# Fitting a nanobody to a bacterial aspartic protease

The surface this nanobody covers is built mostly from beta strands, with a few loops and a short piece of helix beside them. Acidic, basic and greasy side chains lie close together there. It belongs to a bacterial clan AA aspartic protease.

The target sequence is: MIQGVVSPDGVPTIQVQVANQEWAATIDTGFNGDLELPEALRTSLNIRDTFGLVKFALAGGQTIEEYVYIVDFPFDGRLVEAAVTFVSDNQILIGTRLLQDYWLQINFVTRTVALERVAAVS

The starting nanobody is: EVQLVESGGGLVQPGGSLTLSCAASGFTFSNRIMAWYRQAPGKKRELVAGITYSGLTKYMDSVKGRFTISRDNAKNSVYLQMNSLRAEDTAVYYCATRPRSEGGRSIDDPSGMLWGQGTLVTVSS

Here is the predicted structure of the unmutated complex.
Amino acid sequence: MIQGVVSPDGVPTIQVQVANQEWAATIDTGFNGDLELPEALRTSLNIRDTFGLVKFALAGGQTIEEYVYIVDFPFDGRLVEAAVTFVSDNQILIGTRLLQDYWLQINFVTRTVALERVAAVS
Amino acid sequence: EVQLVESGGGLVQPGGSLTLSCAASGFTFSNRIMAWYRQAPGKKRELVAGITYSGLTKYMDSVKGRFTISRDNAKNSVYLQMNSLRAEDTAVYYCATRPRSEGGRSIDDPSGMLWGQGTLVTVSS
Repeated sequence: MIQGVVSPDGVPTIQVQVANQEWAATIDTGFNGDLELPEALRTSLNIRDTFGLVKFALAGGQTIEEYVYIVDFPFDGRLVEAAVTFVSDNQILIGTRLLQDYWLQINFVTRTVALERVAAVS
Repeated sequence: EVQLVESGGGLVQPGGSLTLSCAASGFTFSNRIMAWYRQAPGKKRELVAGITYSGLTKYMDSVKGRFTISRDNAKNSVYLQMNSLRAEDTAVYYCATRPRSEGGRSIDDPSGMLWGQGTLVTVSS
């Protein structure tokens, strides 16, 4: 189980380990990838695989190109392989692909966040 | 021993469809990037599509919108659905993955890949 908080701006956040340091990461349910990290952290990470250049569609029919890397990412007491894009801002975003086995609970009144791993039904 | 076995190739008319399959064994499939490459006569082997563990995909420009890569981690299999086939899609299609010792190289780089034997796709009237 991972515990987090809703920030004063109303954004659900948790703490994650990146490059052996703790960082606040935003849970973004509108992001259907794994992980976005600040470019500044790139050289501090062990890149396991390189997926290369990927075109992403934006609203309005525009596209952008981002270079995608695979890193080992500590998440919920496990080491997972995450597909990472590096971005120019300083935010860490967690996308819904990392959360496929989780129950995400966000309470905006108590300002609490919980992620609880759930066994897949099948 | 790592094995990649492609199937589903054949002769098809322009505008037709084929589904290629690749059965993988001898490695932990669920944590590997998988790719389809193709090689037409007289051409270099080129990346057609790639897929990450989490299902993020990429395609060469000429096939985007016509081809779909997918994977089934429970069956250790990767697929290429090819629709609206054209004569220029004629090639031997290869399933590929990068061995762990080569993990720093982009899937755009064919050097050091582990390859299947290939399956021939011919698009002809």

Residues are numbered sequentially along each chain, without an antibody scheme. Every structure and binding effect here is predicted from modelled interfaces, and none is measured. At each step, a script makes one or more substitutions in the parent, meaning the best design so far.

## CDR3 and the surroundings of target F51

Do you expect G104Q to push affinity up or down? In the binder's CDR3 loop, G104 makes a backbone hydrogen bond to target T50.

Up, according to the prediction, so this design becomes the parent. Glutamine keeps the same bond, while binder N31 gains a backbone hydrogen bond to target R48. Replacing a flexible glycine may steady the loop, though the local contacts offer no explanation.

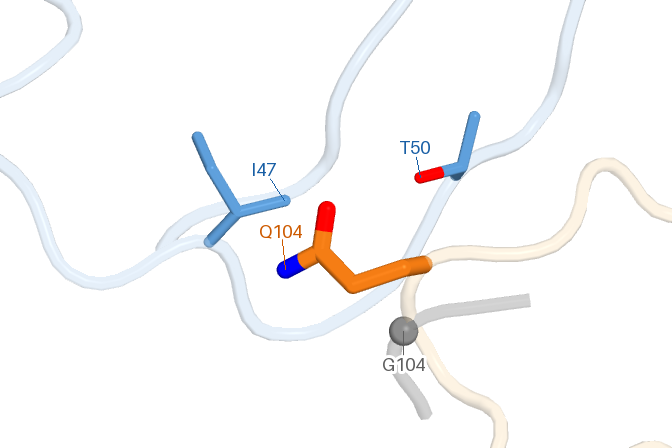
G104Q is shown near target I47 and T50, with the old side chain in gray, the new one in orange and target residues in blue. The close-ups each come from a single predicted structure, whose polar contacts are dashed; only those that persist from model to model count as bonds in the text.

What happens to affinity when I33W, G50I, L56E and D108T enter the binder together? I33 rests against target D49 and F51, and L56 against target F51 and R97. G50 grazes target F51, as does D108, which also brushes target G52 and L53.

Predicted affinity falls sharply, and the parent stays. The variant cannot be placed reliably on the target. Extra bulk and a new charge around target F51 may spoil the fit, but no single substitution can be blamed.

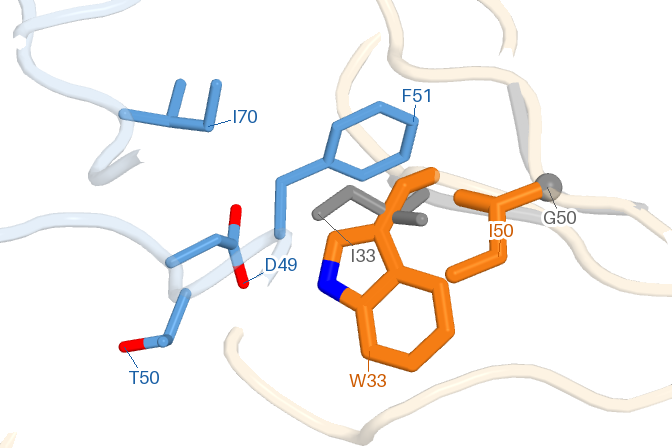
I33W and G50I are laid onto the parent's pose beside target D49, T50, F51 and I70.

True or false: G103D changes binding very little? Binder G103 hydrogen-bonds to target T50, including a link between the two backbones.

False; predicted binding deteriorates, and the substitution is set aside. The aspartate finds no lasting partner, and binder R100 loses its salt bridge to target D49. New contacts in CDR2 apparently cannot make up for the loosened CDR3 in this parent.

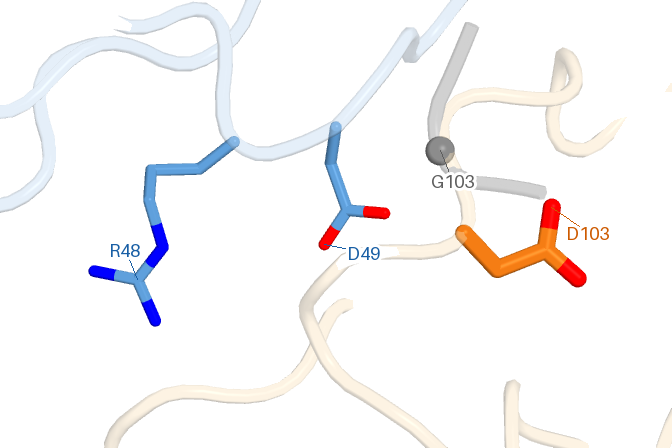
G103D is shown with target R48 and D49.

Which way would you guess I33A moves affinity? This CDR1 isoleucine lies against target D49 and F51.

Down, in the model, so isoleucine stays. Alanine still reaches target F51 but no longer D49, and the salt bridge from binder R100 to that aspartate also goes. A lone methyl group probably fills too little of the space.

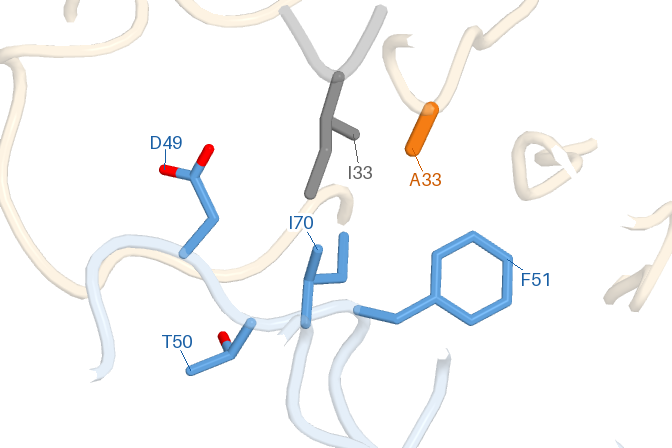
I33A is shown among target D49, T50, F51 and I70.

How does affinity respond to G50I, L56W, K58V and I107N? All four original binder residues touch target F51, G50 only lightly. L56 also meets target R97, K58 hydrogen-bonds to the backbone of target F51 and L53, and I107 pairs its backbone with that of target T50.

Computed affinity drops steeply, and the parent is kept. No dependable arrangement of the complex emerges. Reshaping so much of the wall around one phenylalanine is a plausible cause, though the four effects cannot be separated.

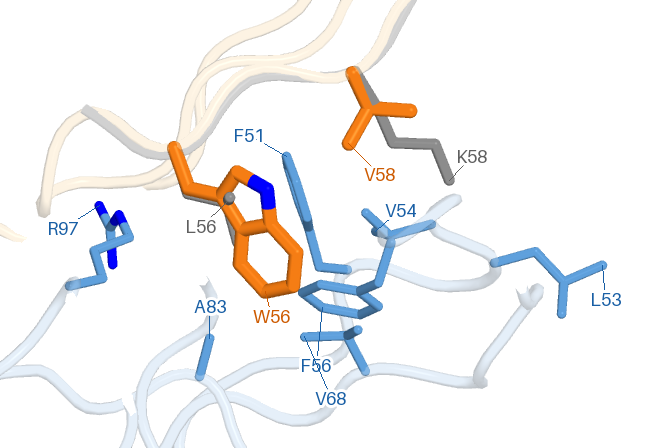
L56W and K58V are laid onto the parent's pose near target residues including F51, L53, V54 and R97.

Is it true that G103D, R105L, I107L and M113R together leave binding much as it is? Binder G103 and I107 both bond to the backbone of target T50, and I107 leans on target F51. Binder R105 only skims target T50, while M113 has no consistent contact.

It is false; predicted binding improves, and all four substitutions pass into the new parent. The pose shifts. L105 pairs its backbone with those of target R48 and T50, and L107 keeps the old contacts while adding a backbone hydrogen bond to target D49. R113 forms a salt bridge with that same aspartate, whereas D103 merely grazes target R48. In CDR1, binder N31 now reaches target R78, L79 and V80.

Fuller backbone pairing along the strand and a complementary charge are likely reasons for the gain. No substitution earns the credit alone, and G103D, unfavorable by itself, may simply be tolerated in this company.

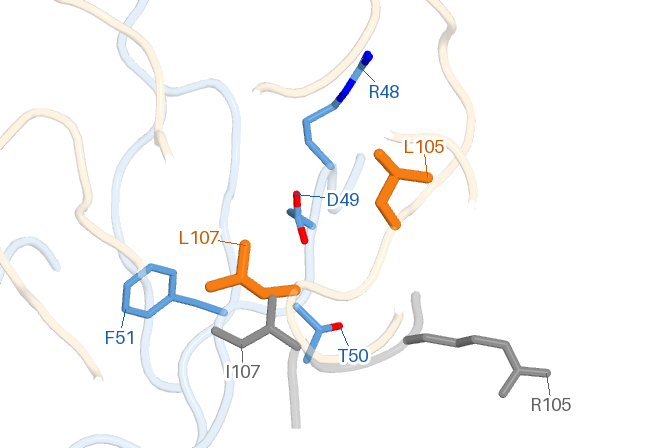
I107L and R105L are shown along target R48, D49, T50 and F51.

## CDR2 and the strand around target T50

Would you expect S30W, G55E, L56Y and K58I to raise affinity or lower it? Binder S30 hydrogen-bonds to target R78, and the backbone of G55 to target R97. L56 nestles against target V54, F56 and R97, while K58 touches target F51 and bonds to its backbone.

They lower predicted affinity greatly, and none is retained. The model finds no convincing placement. Isoleucine cannot donate lysine's side-chain hydrogen bond, and the other three substitutions add bulk, so several causes are possible.

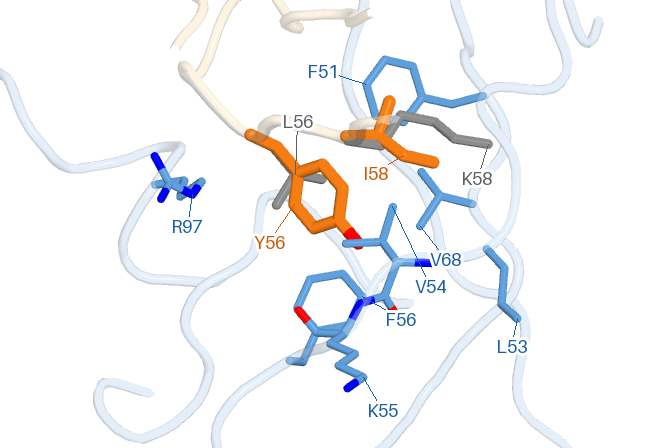
L56Y and K58I are laid onto the parent's pose near target residues including F51, V54, F56 and R97.

What does S106G do to affinity? This binder serine sits between the two new CDR3 leucines and makes only glancing contact with target D49 and T50.

Modelled affinity falls a long way, so serine remains. Glycine actually gains backbone hydrogen bonds to both target residues, although binder I33 loses target D49 and binder N31 loses its bond to target L79. These contacts do not readily explain so large a drop. One possibility is that glycine loosens a segment that needs to hold its shape against the strand.

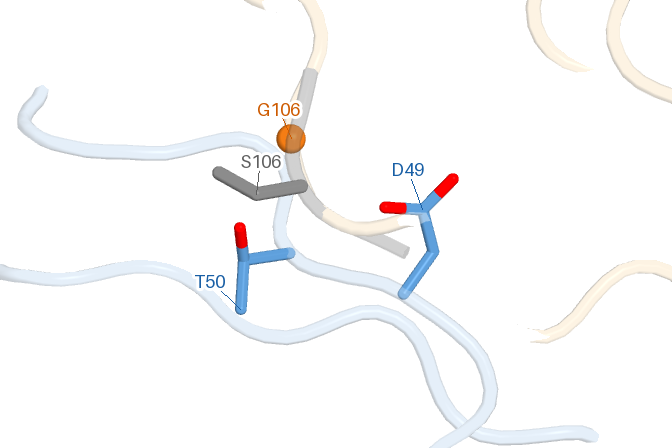
S106G is shown beside target D49 and T50.

True or false: S54G, L56I, K58R and R113W make little difference to binding? Binder S54 hydrogen-bonds to target D34 and, through its backbone, to target R97 and Q100. L56 contacts target V54, F56 and R97, K58 holds target F51, and R113 pairs with target D49.

False; computed binding is far weaker, and the parent stands. The variant's position is too uncertain for its contacts to be read. Two substitutions look conservative, but the others remove a bonding hydroxyl and a paired charge, and any of the four could contribute.

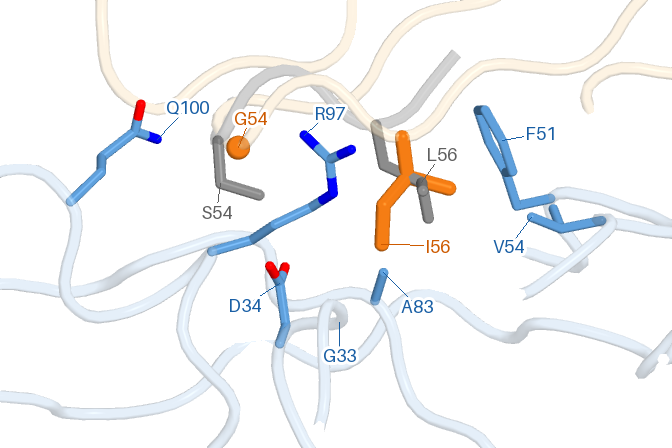
L56I and S54G are shown with target residues including D34, F51, V54, R97 and Q100.

## CDR1 and the strand around target E81

What is your guess for R32L, affinity up or down? Binder R32 lies against target E81.

Down, the prediction says, and arginine is kept. Leucine hardly reaches the glutamate, and binder Y53 loses its contacts with target E81 and L98. A long, positive side chain probably suits this acidic spot better and may also help position the tyrosine.

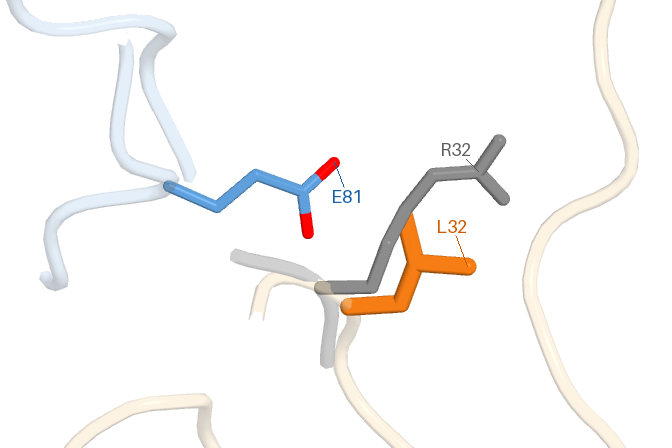
R32L is shown next to target E81.

What happens to affinity with N31T? Binder N31 hydrogen-bonds to target R78 and the backbone of target L79, rests on target V80, and pairs its own backbone with that of target E81.

Predicted affinity rises, and T31 joins the parent. Threonine gives up the first two bonds but keeps the valine contact and the backbone pairing, while binder R98 settles against target D49. Beta-branched residues favor an extended backbone, which may be worth more here than asparagine's polar contacts.

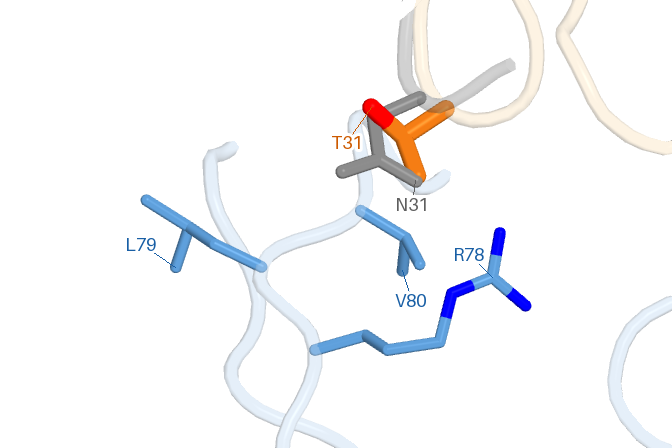
N31T is shown with target R78, L79 and V80.

## Along target I47 to F51 and beside V68

Is it true that S101A hardly alters binding? Binder S101 makes a backbone hydrogen bond to target R48.

True; predicted binding is about the same, and the parent is unchanged. Alanine only brushes that arginine, but binder Q104 gains backbone pairing with target I47 and R48. The loop seems to trade one attachment for another.

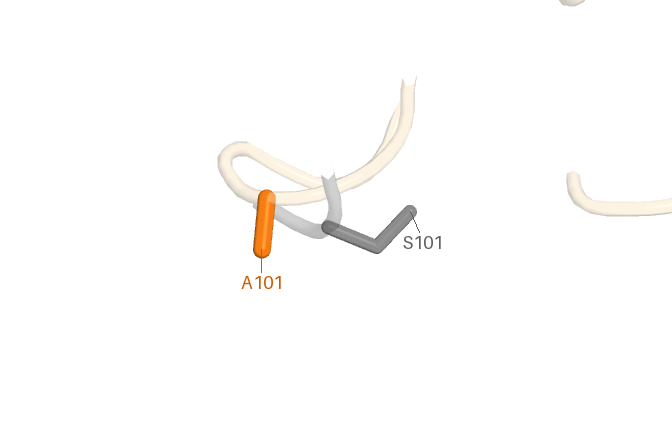
S101A is shown with no target residue close enough to be drawn.

In which direction do you think L107N pushes affinity? Binder L107 sits against target F51, with its backbone bonded to target D49 and T50.

Far down, in the model, so leucine stays. Asparagine holds none of those contacts. Binder R100 finds salt bridges to target D72 and E81, but binder I33, L56 and R98 each lose an interaction. A greasy side chain against the aromatic ring probably anchors the backbone pairing, and a polar amide of similar size makes a poor replacement.

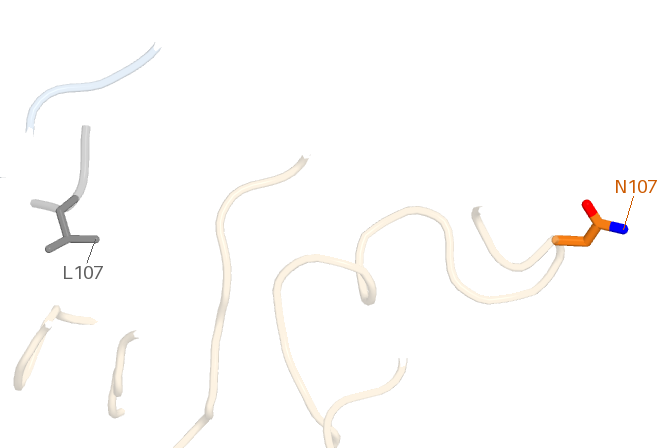
L107N is shown with the parent laid onto the variant's pose and no target residue near enough to be drawn.

What becomes of affinity when I33N is introduced? Binder I33 now touches target D49 and I70 and makes a backbone hydrogen bond to target E81.

Computed affinity falls, and the substitution is dropped. Asparagine keeps the backbone bond and leans toward target E81, leaving D49 and I70. Taken with the alanine result, this suggests that the site prefers a side chain that is both nonpolar and reasonably large.

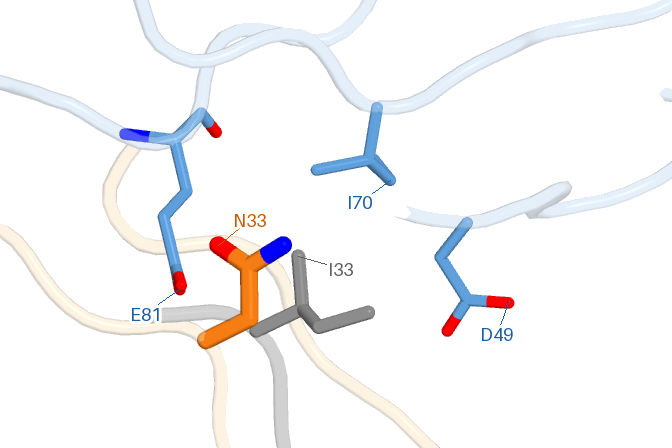
I33N is shown with target D49, I70 and E81.

True or false: Q104F leaves binding nearly unchanged? In this parent, binder Q104 rests against target I47.

False; modelled binding weakens, and glutamine remains. Phenylalanine spreads across target I47, R48 and T50, yet binder R98 loses its bond to the backbone of target R48, and binder L56 parts from target V68. The ring may gain local contact at the expense of the wider fit.

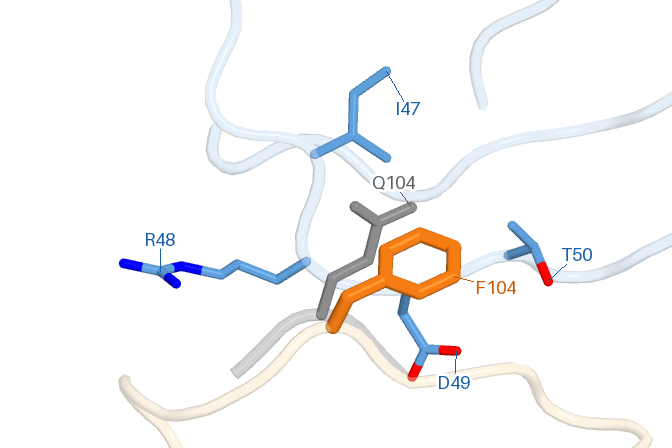
Q104F is shown along target I47, R48, D49 and T50.

Would you bet on affinity going up or down with L56F, E102Y, Q104M and S106K? Binder L56 contacts target V54 and V68, and Q104 contacts target I47. E102 lightly touches target N46 and R48, as S106 does target D49 and T50.

Down by a wide margin, as predicted by the model, and the parent stays. No trustworthy pose is found. Larger side chains may crowd both CDR2 and CDR3, but there are no reliable contacts to show where the trouble lies.

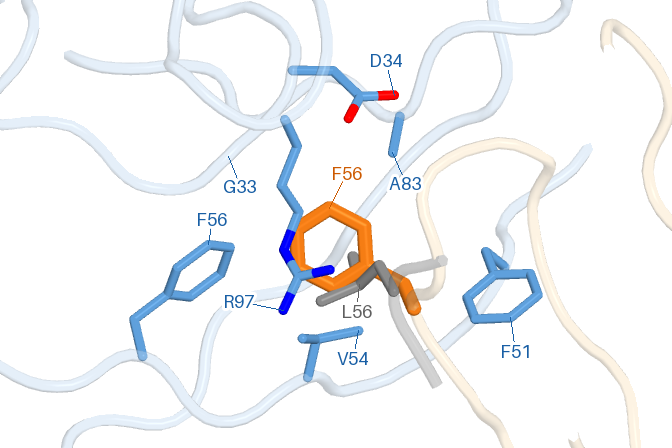
L56F is shown among target residues including F51, V54, F56 and R97.

## The whole interface

The best design is the parent produced by N31T, which also carries G103D, G104Q, R105L, I107L and M113R. It is predicted to bind far better than the starting nanobody, and its interface is modelled with confidence.

Its sequence is: EVQLVESGGGLVQPGGSLTLSCAASGFTFSTRIMAWYRQAPGKKRELVAGITYSGLTKYMDSVKGRFTISRDNAKNSVYLQMNSLRAEDTAVYYCATRPRSEDQLSLDDPSGRLWGQGTLVTVSS

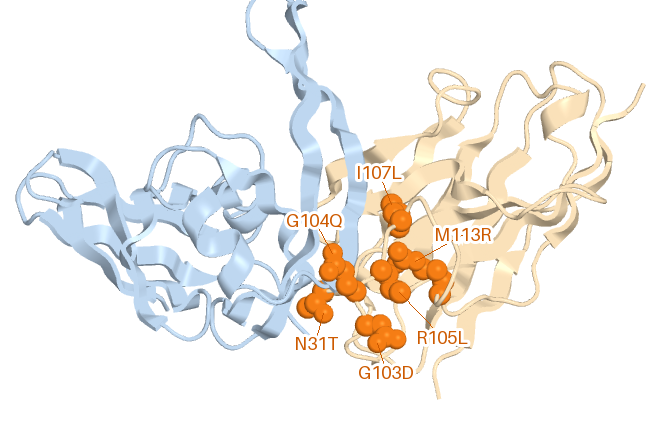
The final complex is shown with the target in pale blue, the binder in pale orange and the side chains that differ from the start as orange spheres.

The predictions favor a binder that pairs its backbone with two target strands. In CDR3, L105 and L107 follow target R48 to T50, with the aliphatic side chain at 107 against target F51. In CDR1, T31 and I33 bond to target E81, with threonine preferred over asparagine at 31 and a sizeable nonpolar residue at 33 covering target D49 and I70.

Around those anchors, the favored design meets the target's acids with arginines: binder R32 and R98 at target E81, and binder R98 and R113 at target D49. In CDR2 it keeps a small hydrogen-bonding residue at 54, leucine at 56 and lysine at 58, although these positions are only tested in groups.

The predictions argue against a polar side chain at binder position 107, a tiny or polar one at 33, leucine in place of the charge at 32, phenylalanine at 104 and glycine at 106. They also discourage changing several residues at once when CDR2's contacts near target F51 and R97 are among them.